Researcher: The target is a subunit of the SCF E3 ubiquitin ligase from Moniliophthora roreri: MVLLVTSDNEQFTADKEVVERSVLIKNMLEDVGESDQPIPLPNVSSSVLKKVLEYCEHHRGEPLPAADSDQSQDDTRKRTTDISEWDQKFITVDQEMLFEIILAANYLDIKSLLCVLFTQFCSVILTRYRPVTSAAKLSRT

The starting design is a 72-residue minibinder: DEEEEEEIIEIDDEVYEKAKKILQEMAEELRKKFRKIAKKNGGKPSREELKRILRKYWKEMIKVVKEIVKKQ

Folding the sequences together gives this model.
């Protein structure tokens, strides 16, 4: 278990495996080992950290983005067009919160979360639109 | 007296795919610029500058989609 303290001075307890999806936290834990002292997160509020931890918990055990760059084009295309229903619901937040989560994901260095968040940019903007097939196309003209 | 921002606008599937492709390209450009800003300051967070580029692209992407939908 790892203790985290937010910018608004709230404490969170999370599993080491979950929080080590953050490269920042992983490096801190490798340098000093597990400690009873909370890890301060001065740039992350409690509301934002809740969302970040929710993401990391849901994706527990997934491979960290590392040496899979040889397939990044297909992965990037799939991530921008094909995010899961859970991911879509997870990031259904107002624009201000979305930006705060992006800043936190960057600070914490959670690459998979950053990819989902930039994909959600497109999805949020497109939620007002629904594609429909025109009758002309059905007639093959 | 209308909450029109919640209304779903139906558009031709080719227009939707065109808009999505353009937004994906803009999002990739944003991602590159975001990471450059984050790294250029010696790795130190530049929250206000990062927020500024996020707001810029958000506003521009909404504008671009509206234009594409209007032109089609």

How does it sit?

Modeller: All structures and outcomes here are computed, not measured. The binder's short strand, Ile9 to Ile11, pairs with the target's backbone from Arg128 to Val132. Its two helices cover a largely hydrophobic helical surface that includes target Phe99, Leu103, Phe118, Phe121, Cys122, Ile125 and Leu126. At one edge, binder Arg47 and Lys51 form salt bridges with target Glu100. Each round is compared with the parent, the best design so far.

Researcher: What does the first round, A38L+R47Y, do?

Modeller: It scores level with the parent and is not kept. Binder Ala38 only grazes target Asn106, whereas leucine reaches Asp109. In the binder's second helix, Tyr47 replaces arginine's salt bridge to target Glu100 with a hydrogen bond and still lies against Leu103. Either both mutations matter little or they offset each other.

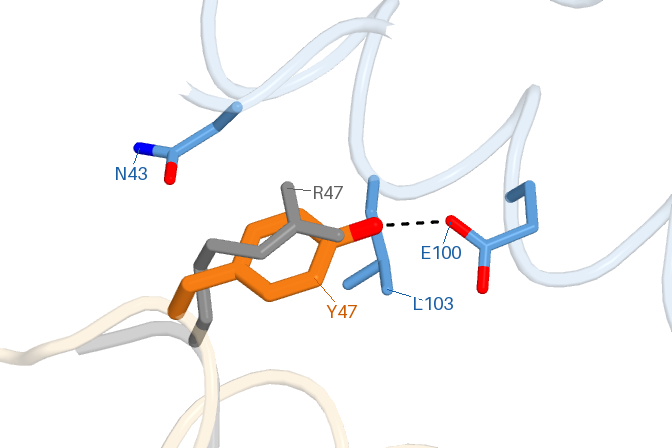
R47Y beside target Asn43, Glu100 and Leu103, with the old side chain gray, the new one orange and target residues blue. These views use one predicted model apiece and draw its polar contacts as dashes; only those that persist from model to model count as bonds in the text.

Researcher: What about L23Y, in the first helix?

Modeller: That is predicted to be harmful. Leucine and tyrosine both touch target Cys122, Ile125 and Leu126, so the contacts alone don't explain it. A rigid ring with a hydroxyl may fit this nonpolar patch less comfortably.

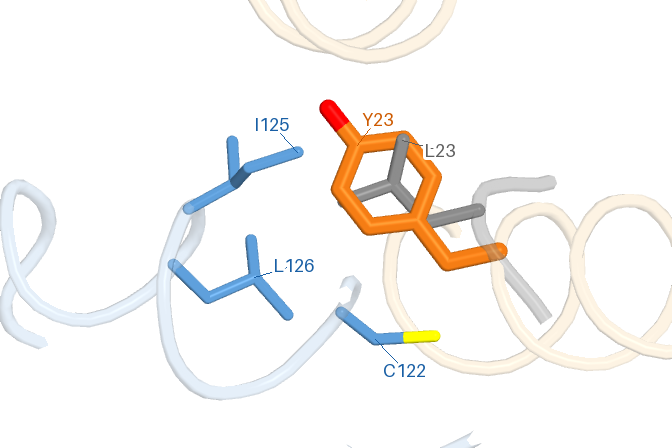
L23Y with target Cys122, Ile125 and Leu126.

Researcher: And L54M+I62N, in the second helix?

Modeller: The prediction is essentially unchanged. Binder Met54 keeps target Phe99 and Ile102 while trading Phe121 for Leu103, a swap of one hydrophobic partner for another. Binder Asn62, though polar, rests on target Ile125 as isoleucine does.

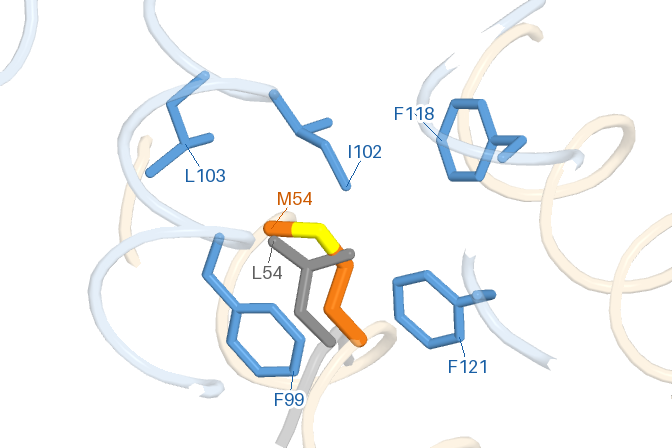
L54M among target Phe99, Ile102, Leu103, Phe118 and Phe121.

Researcher: How does E10R+Y16W+A27V fare?

Modeller: It ties with the parent. On the binder's strand, Arg10 gives up the salt bridge to target Arg130 and touches Ala135. In the first helix, Trp16 adds target Arg130 to tyrosine's partners, and Val27 presses on target Phe118 and Cys122, which alanine only brushes. The extra packing brings no net gain.

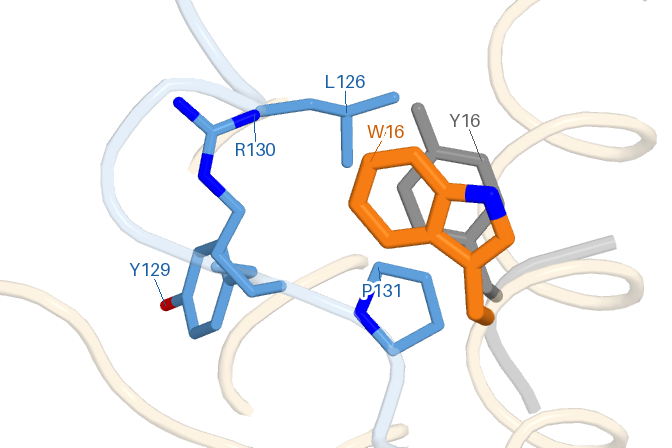
Y16W with target Leu126, Tyr129, Arg130 and Pro131.

Researcher: What happens with G43P+L50Q?

Modeller: This pair comes out ahead in the prediction and becomes the parent. The contacts offer no clear reason: binder position 43, in a loop, has no lasting target contact either way, and Gln50 lies on target Leu103 just as leucine does. Elsewhere, binder Phe34 gains a backbone hydrogen bond to target Asn106, while binder Trp58 loses some packing. Proline may stiffen the loop, but neither mutation can be credited alone.

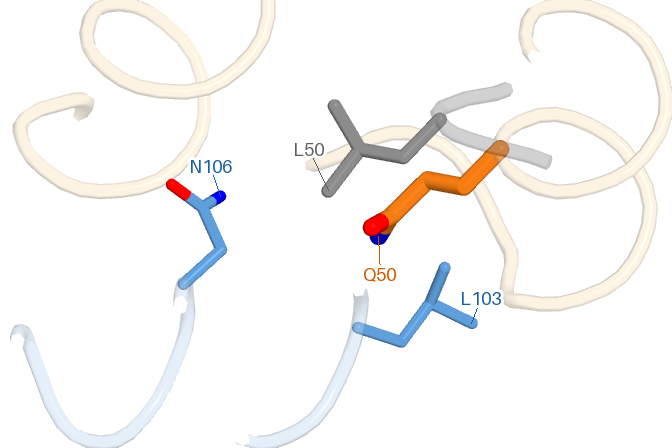
L50Q near target Leu103 and Asn106.

Researcher: On that parent, what of I8M+R47Y+I62V?

Modeller: They are predicted to be harmless, with no benefit either. Binder Met8 keeps target Arg128 and Arg130, and Val62 keeps target Ile125. Binder Tyr47 loses the salt bridge to target Glu100 but still hydrogen-bonds to the backbone of Asn43, which suggests that this charge pair is dispensable.

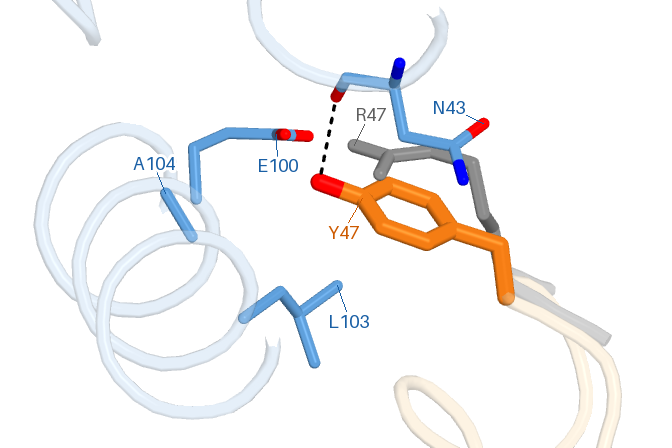
R47Y with target Asn43, Glu100, Leu103 and Ala104.

Researcher: And D13T+F34R+R35K, along the first helix?

Modeller: That design scores below the parent. Binder Thr13 preserves the hydrogen bonds to target Val132 and adds contact with Pro131. Binder Arg34 abandons phenylalanine's packing on target Leu103, hydrogen-bonds to Asn106 and pairs with Asp109. Binder Arg35 makes that Asp109 salt bridge in the parent, close to the like-charged target Lys111, but Lys35 holds no consistent contact. Losing the aromatic packing is a plausible cost, though it isn't isolated.

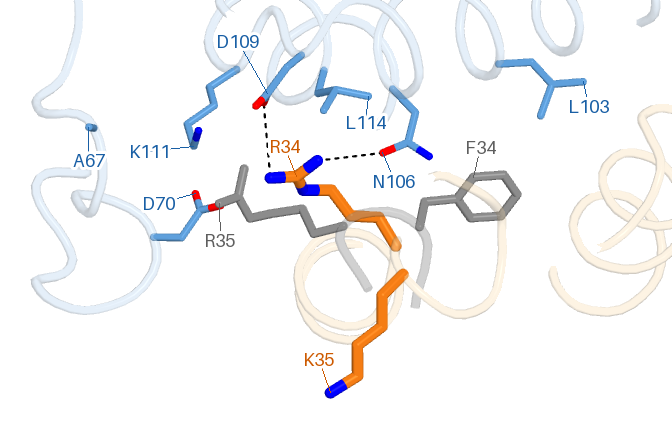
F34R+R35K with target residues including Leu103, Asn106, Asp109 and Lys111.

Researcher: What does L54M do by itself?

Modeller: It makes no real difference to the prediction. In this parent, binder Leu54 touches target Phe99 and Ile102, and methionine extends to Leu103 and Phe121 too. Either flexible, nonpolar side chain seems adequate here.

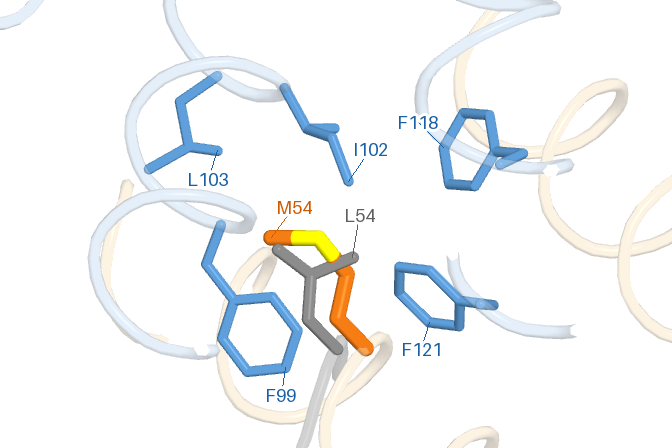
L54M with target Phe99, Ile102, Leu103, Phe118 and Phe121.

Researcher: What about E10Q+A27I?

Modeller: The design scores about the same. Binder Gln10 lies against target Val132 as glutamate does, and binder Ile27 reaches target Phe118, Phe121 and Cys122. As with valine, there is apparently room for a bigger residue at 27 but no evident reward.

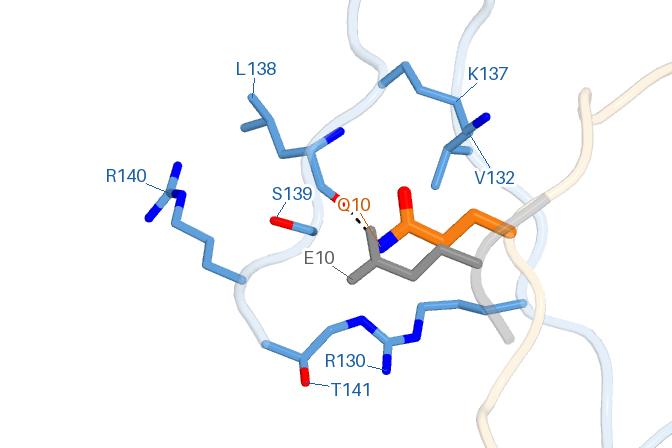
E10Q with target residues including Arg130, Val132 and Lys137.

Researcher: And A38D?

Modeller: It comes out behind in the prediction. Aspartate, like alanine, hardly reaches target Asn106, and binder Lys51 loses its salt bridge to target Glu96. The new negative charge sits near target Asp109, so repulsion is a reasonable inference, and would fit the tolerance of uncharged leucine here.

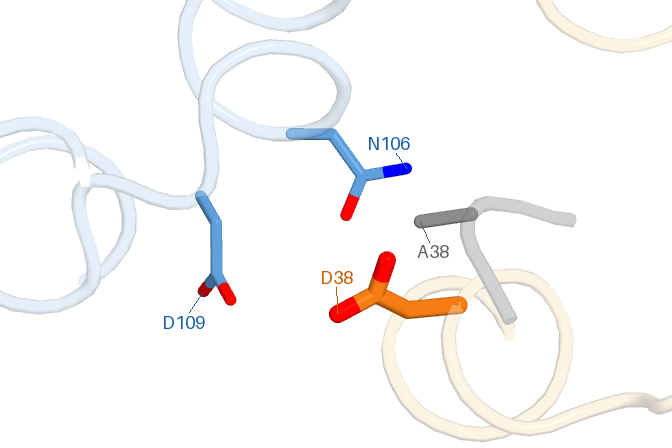
A38D near target Asn106 and Asp109.

Researcher: How about M61Q, in the second helix?

Modeller: The mutation is predicted to be harmful. Binder Met61 lies on target Phe121 and Ile125, and glutamine retains only Ile125. The likely problem is a polar amide on a greasy surface, where it sheds water without finding a hydrogen-bond partner.

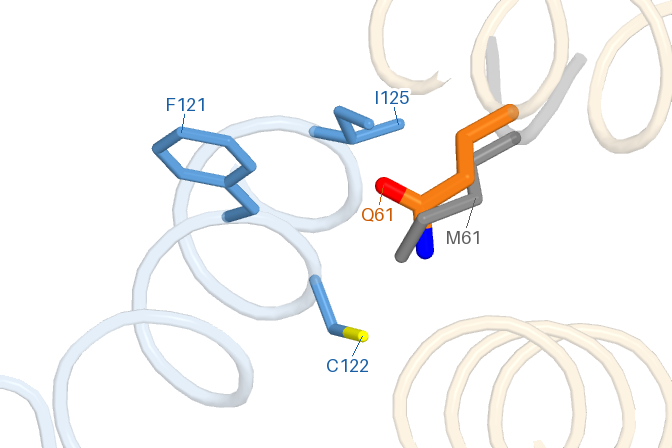
M61Q with target Phe121, Cys122 and Ile125.

Researcher: What comes of E6K+Y16F+R47L?

Modeller: They leave the prediction about where it was. Binder position 6 makes no persistent contact with either charge. Binder Phe16 keeps target Leu126, Tyr129 and Pro131, so the ring seems to matter more than the hydroxyl. Binder Leu47 merely touches target Asn43, losing arginine's polar bonds and its contact with Leu103 at no net cost.

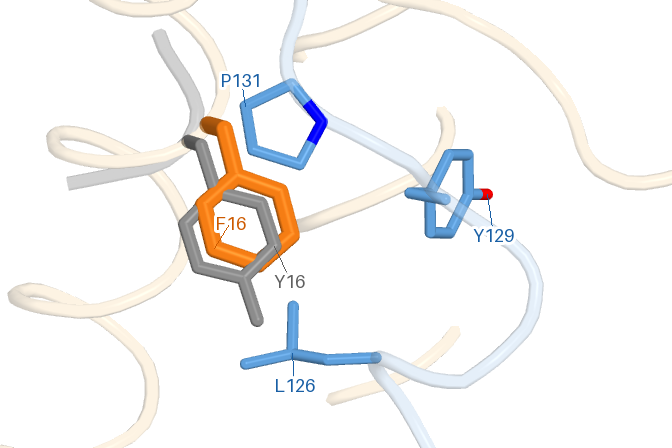
Y16F against target Leu126, Tyr129 and Pro131.

Researcher: And I8M+I11A+L54F?

Modeller: Together they score below the parent. Binder Met8 again keeps its partners. Binder Ala11 holds the strand's backbone hydrogen bonds but loses isoleucine's packing on target Tyr129. Binder Phe54 stays on target Phe99 and swaps Ile102 for Phe121, while binder Lys51 loses its salt bridge to target Glu100. Either the gap at 11 or the stiff ring at 54 could be responsible.

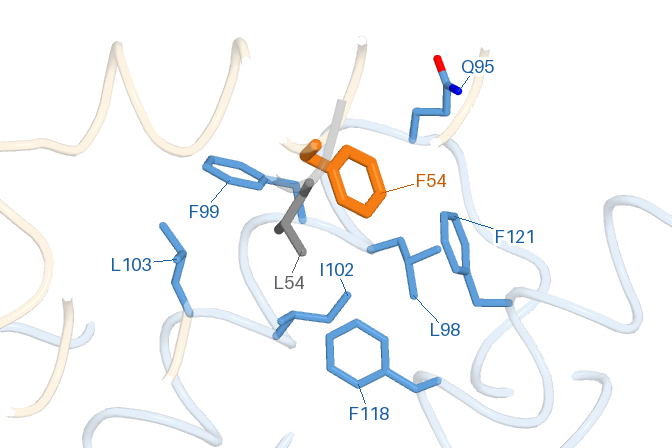
L54F among target residues including Phe99, Ile102 and Phe121.

Researcher: What does D13E do?

Modeller: It is predicted to be neutral. At the start of the binder's first helix, Asp13 hydrogen-bonds to the backbone of target Val132. The longer glutamate loses those bonds and leans on target Pro131, so they appear replaceable.

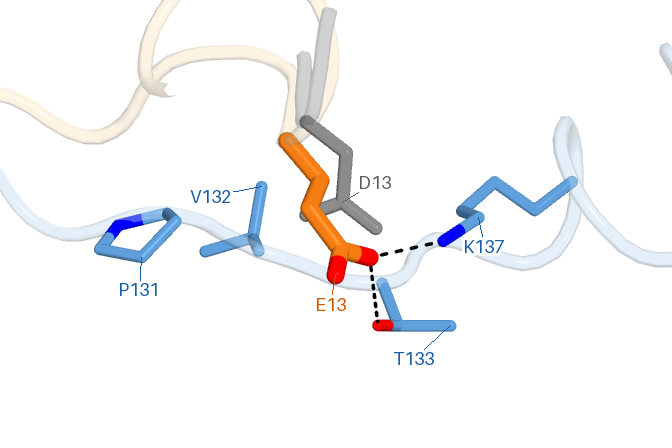
D13E with target Pro131, Val132, Thr133 and Lys137.

Researcher: How does I9V+A38L+W58Q turn out?

Modeller: It scores above the parent and takes its place. Binder Val9 preserves the strand pairing and the contact with target Tyr129. Binder Leu38 now reaches target Tyr107 and Asp109. Binder Gln58 gives up tryptophan's contact with target Val124, keeps Phe121 and hydrogen-bonds to Gln95. An amide may suit this spot because it has a polar partner, but the gain belongs to the combination.

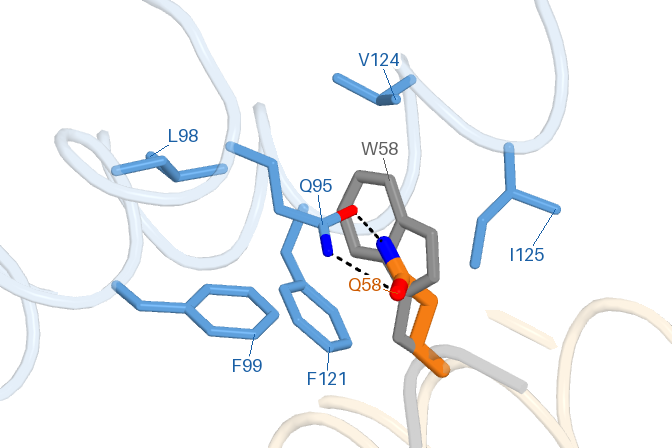
W58Q with target residues including Gln95, Phe121 and Val124.

Researcher: And M61V on that background?

Modeller: It is predicted to be helpful and is carried forward. Binder Val61 leaves target Phe121 and Ile125 and sits against Cys122. In the binder's first helix, Ala27 now packs against target Phe118 and Cys122, and Arg31 against target Leu114, although Leu23 and Leu30 lose some contact. A compact nonpolar residue may let that helix settle differently. Glutamine also loses target Phe121 here, so that loss alone is unlikely to explain its poorer result.

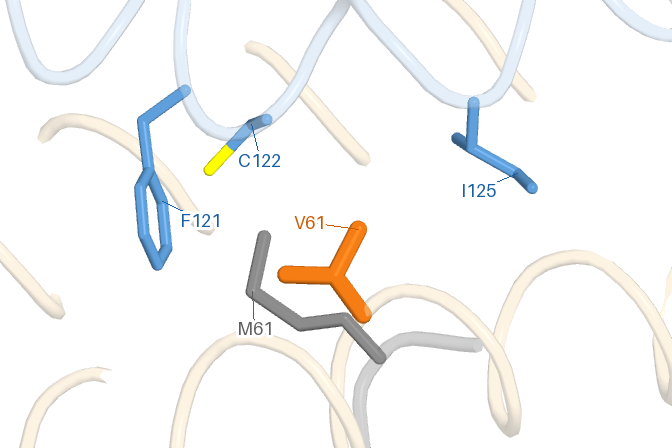
M61V with target Phe121, Cys122 and Ile125.

Researcher: What about E10D+I62T+V65A?

Modeller: The set falls behind in the prediction. Binder Asp10 retains the salt bridge to target Arg130, and binder Thr62 stays on target Ile125. Binder Ala65 also touches Ile125 but no longer reaches target Tyr129. Since positions 10 and 62 tolerate other substitutions, that lost packing is the leading suspect, though unproven.

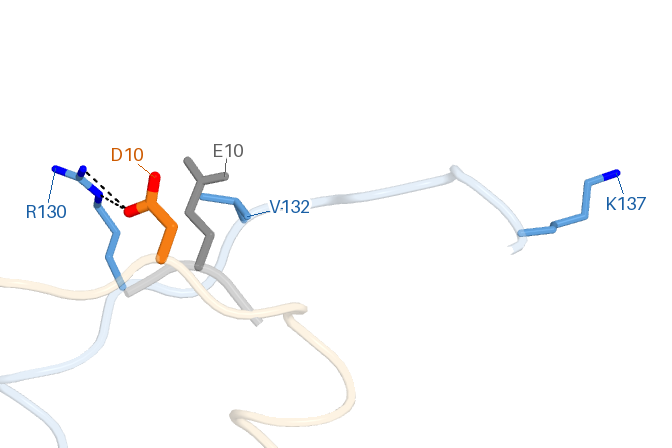
E10D with target Arg130, Val132 and Lys137.

Researcher: Which design is best overall?

Modeller: The one carrying I9V+A38L+G43P+L50Q+W58Q+M61V, which scores far above the start and has a confidently predicted interface: DEEEEEEIVEIDDEVYEKAKKILQEMAEELRKKFRKILKKNGPKPSREEQKRILRKYQKEVIKVVKEIVKKQ

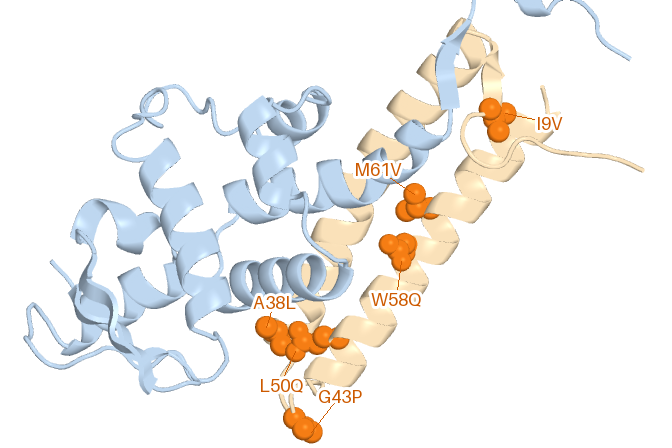
The final complex, with the target pale blue, the binder pale orange and side chains that differ from the start as orange spheres.

Researcher: So what does this target want from a binder?

Modeller: The predictions favor a short strand paired with target Arg128 to Val132, with branched hydrophobic residues at binder positions 9, 11 and 65 around target Tyr129. Both designs that trim 11 or 65 to alanine fall behind, although each carries other mutations.

On the target's hydrophobic helices, they favor a binder with an aromatic ring at 16, leucine at 23, phenylalanine at 34, leucine or methionine at 54, and a small nonpolar valine at 61. The best design also has leucine at 38 near target Tyr107, glutamine at 58 facing target Gln95, and the pairing of Pro43 with Gln50, all gained in combinations. Binder positions 8, 10, 13, 27, 47 and 62 appear more forgiving, and added contacts alone do not ensure a gain.

The clearest things to avoid in the binder, according to the predictions, are tyrosine at 23, glutamine at 61, and aspartate at 38 beside the target's Asp109.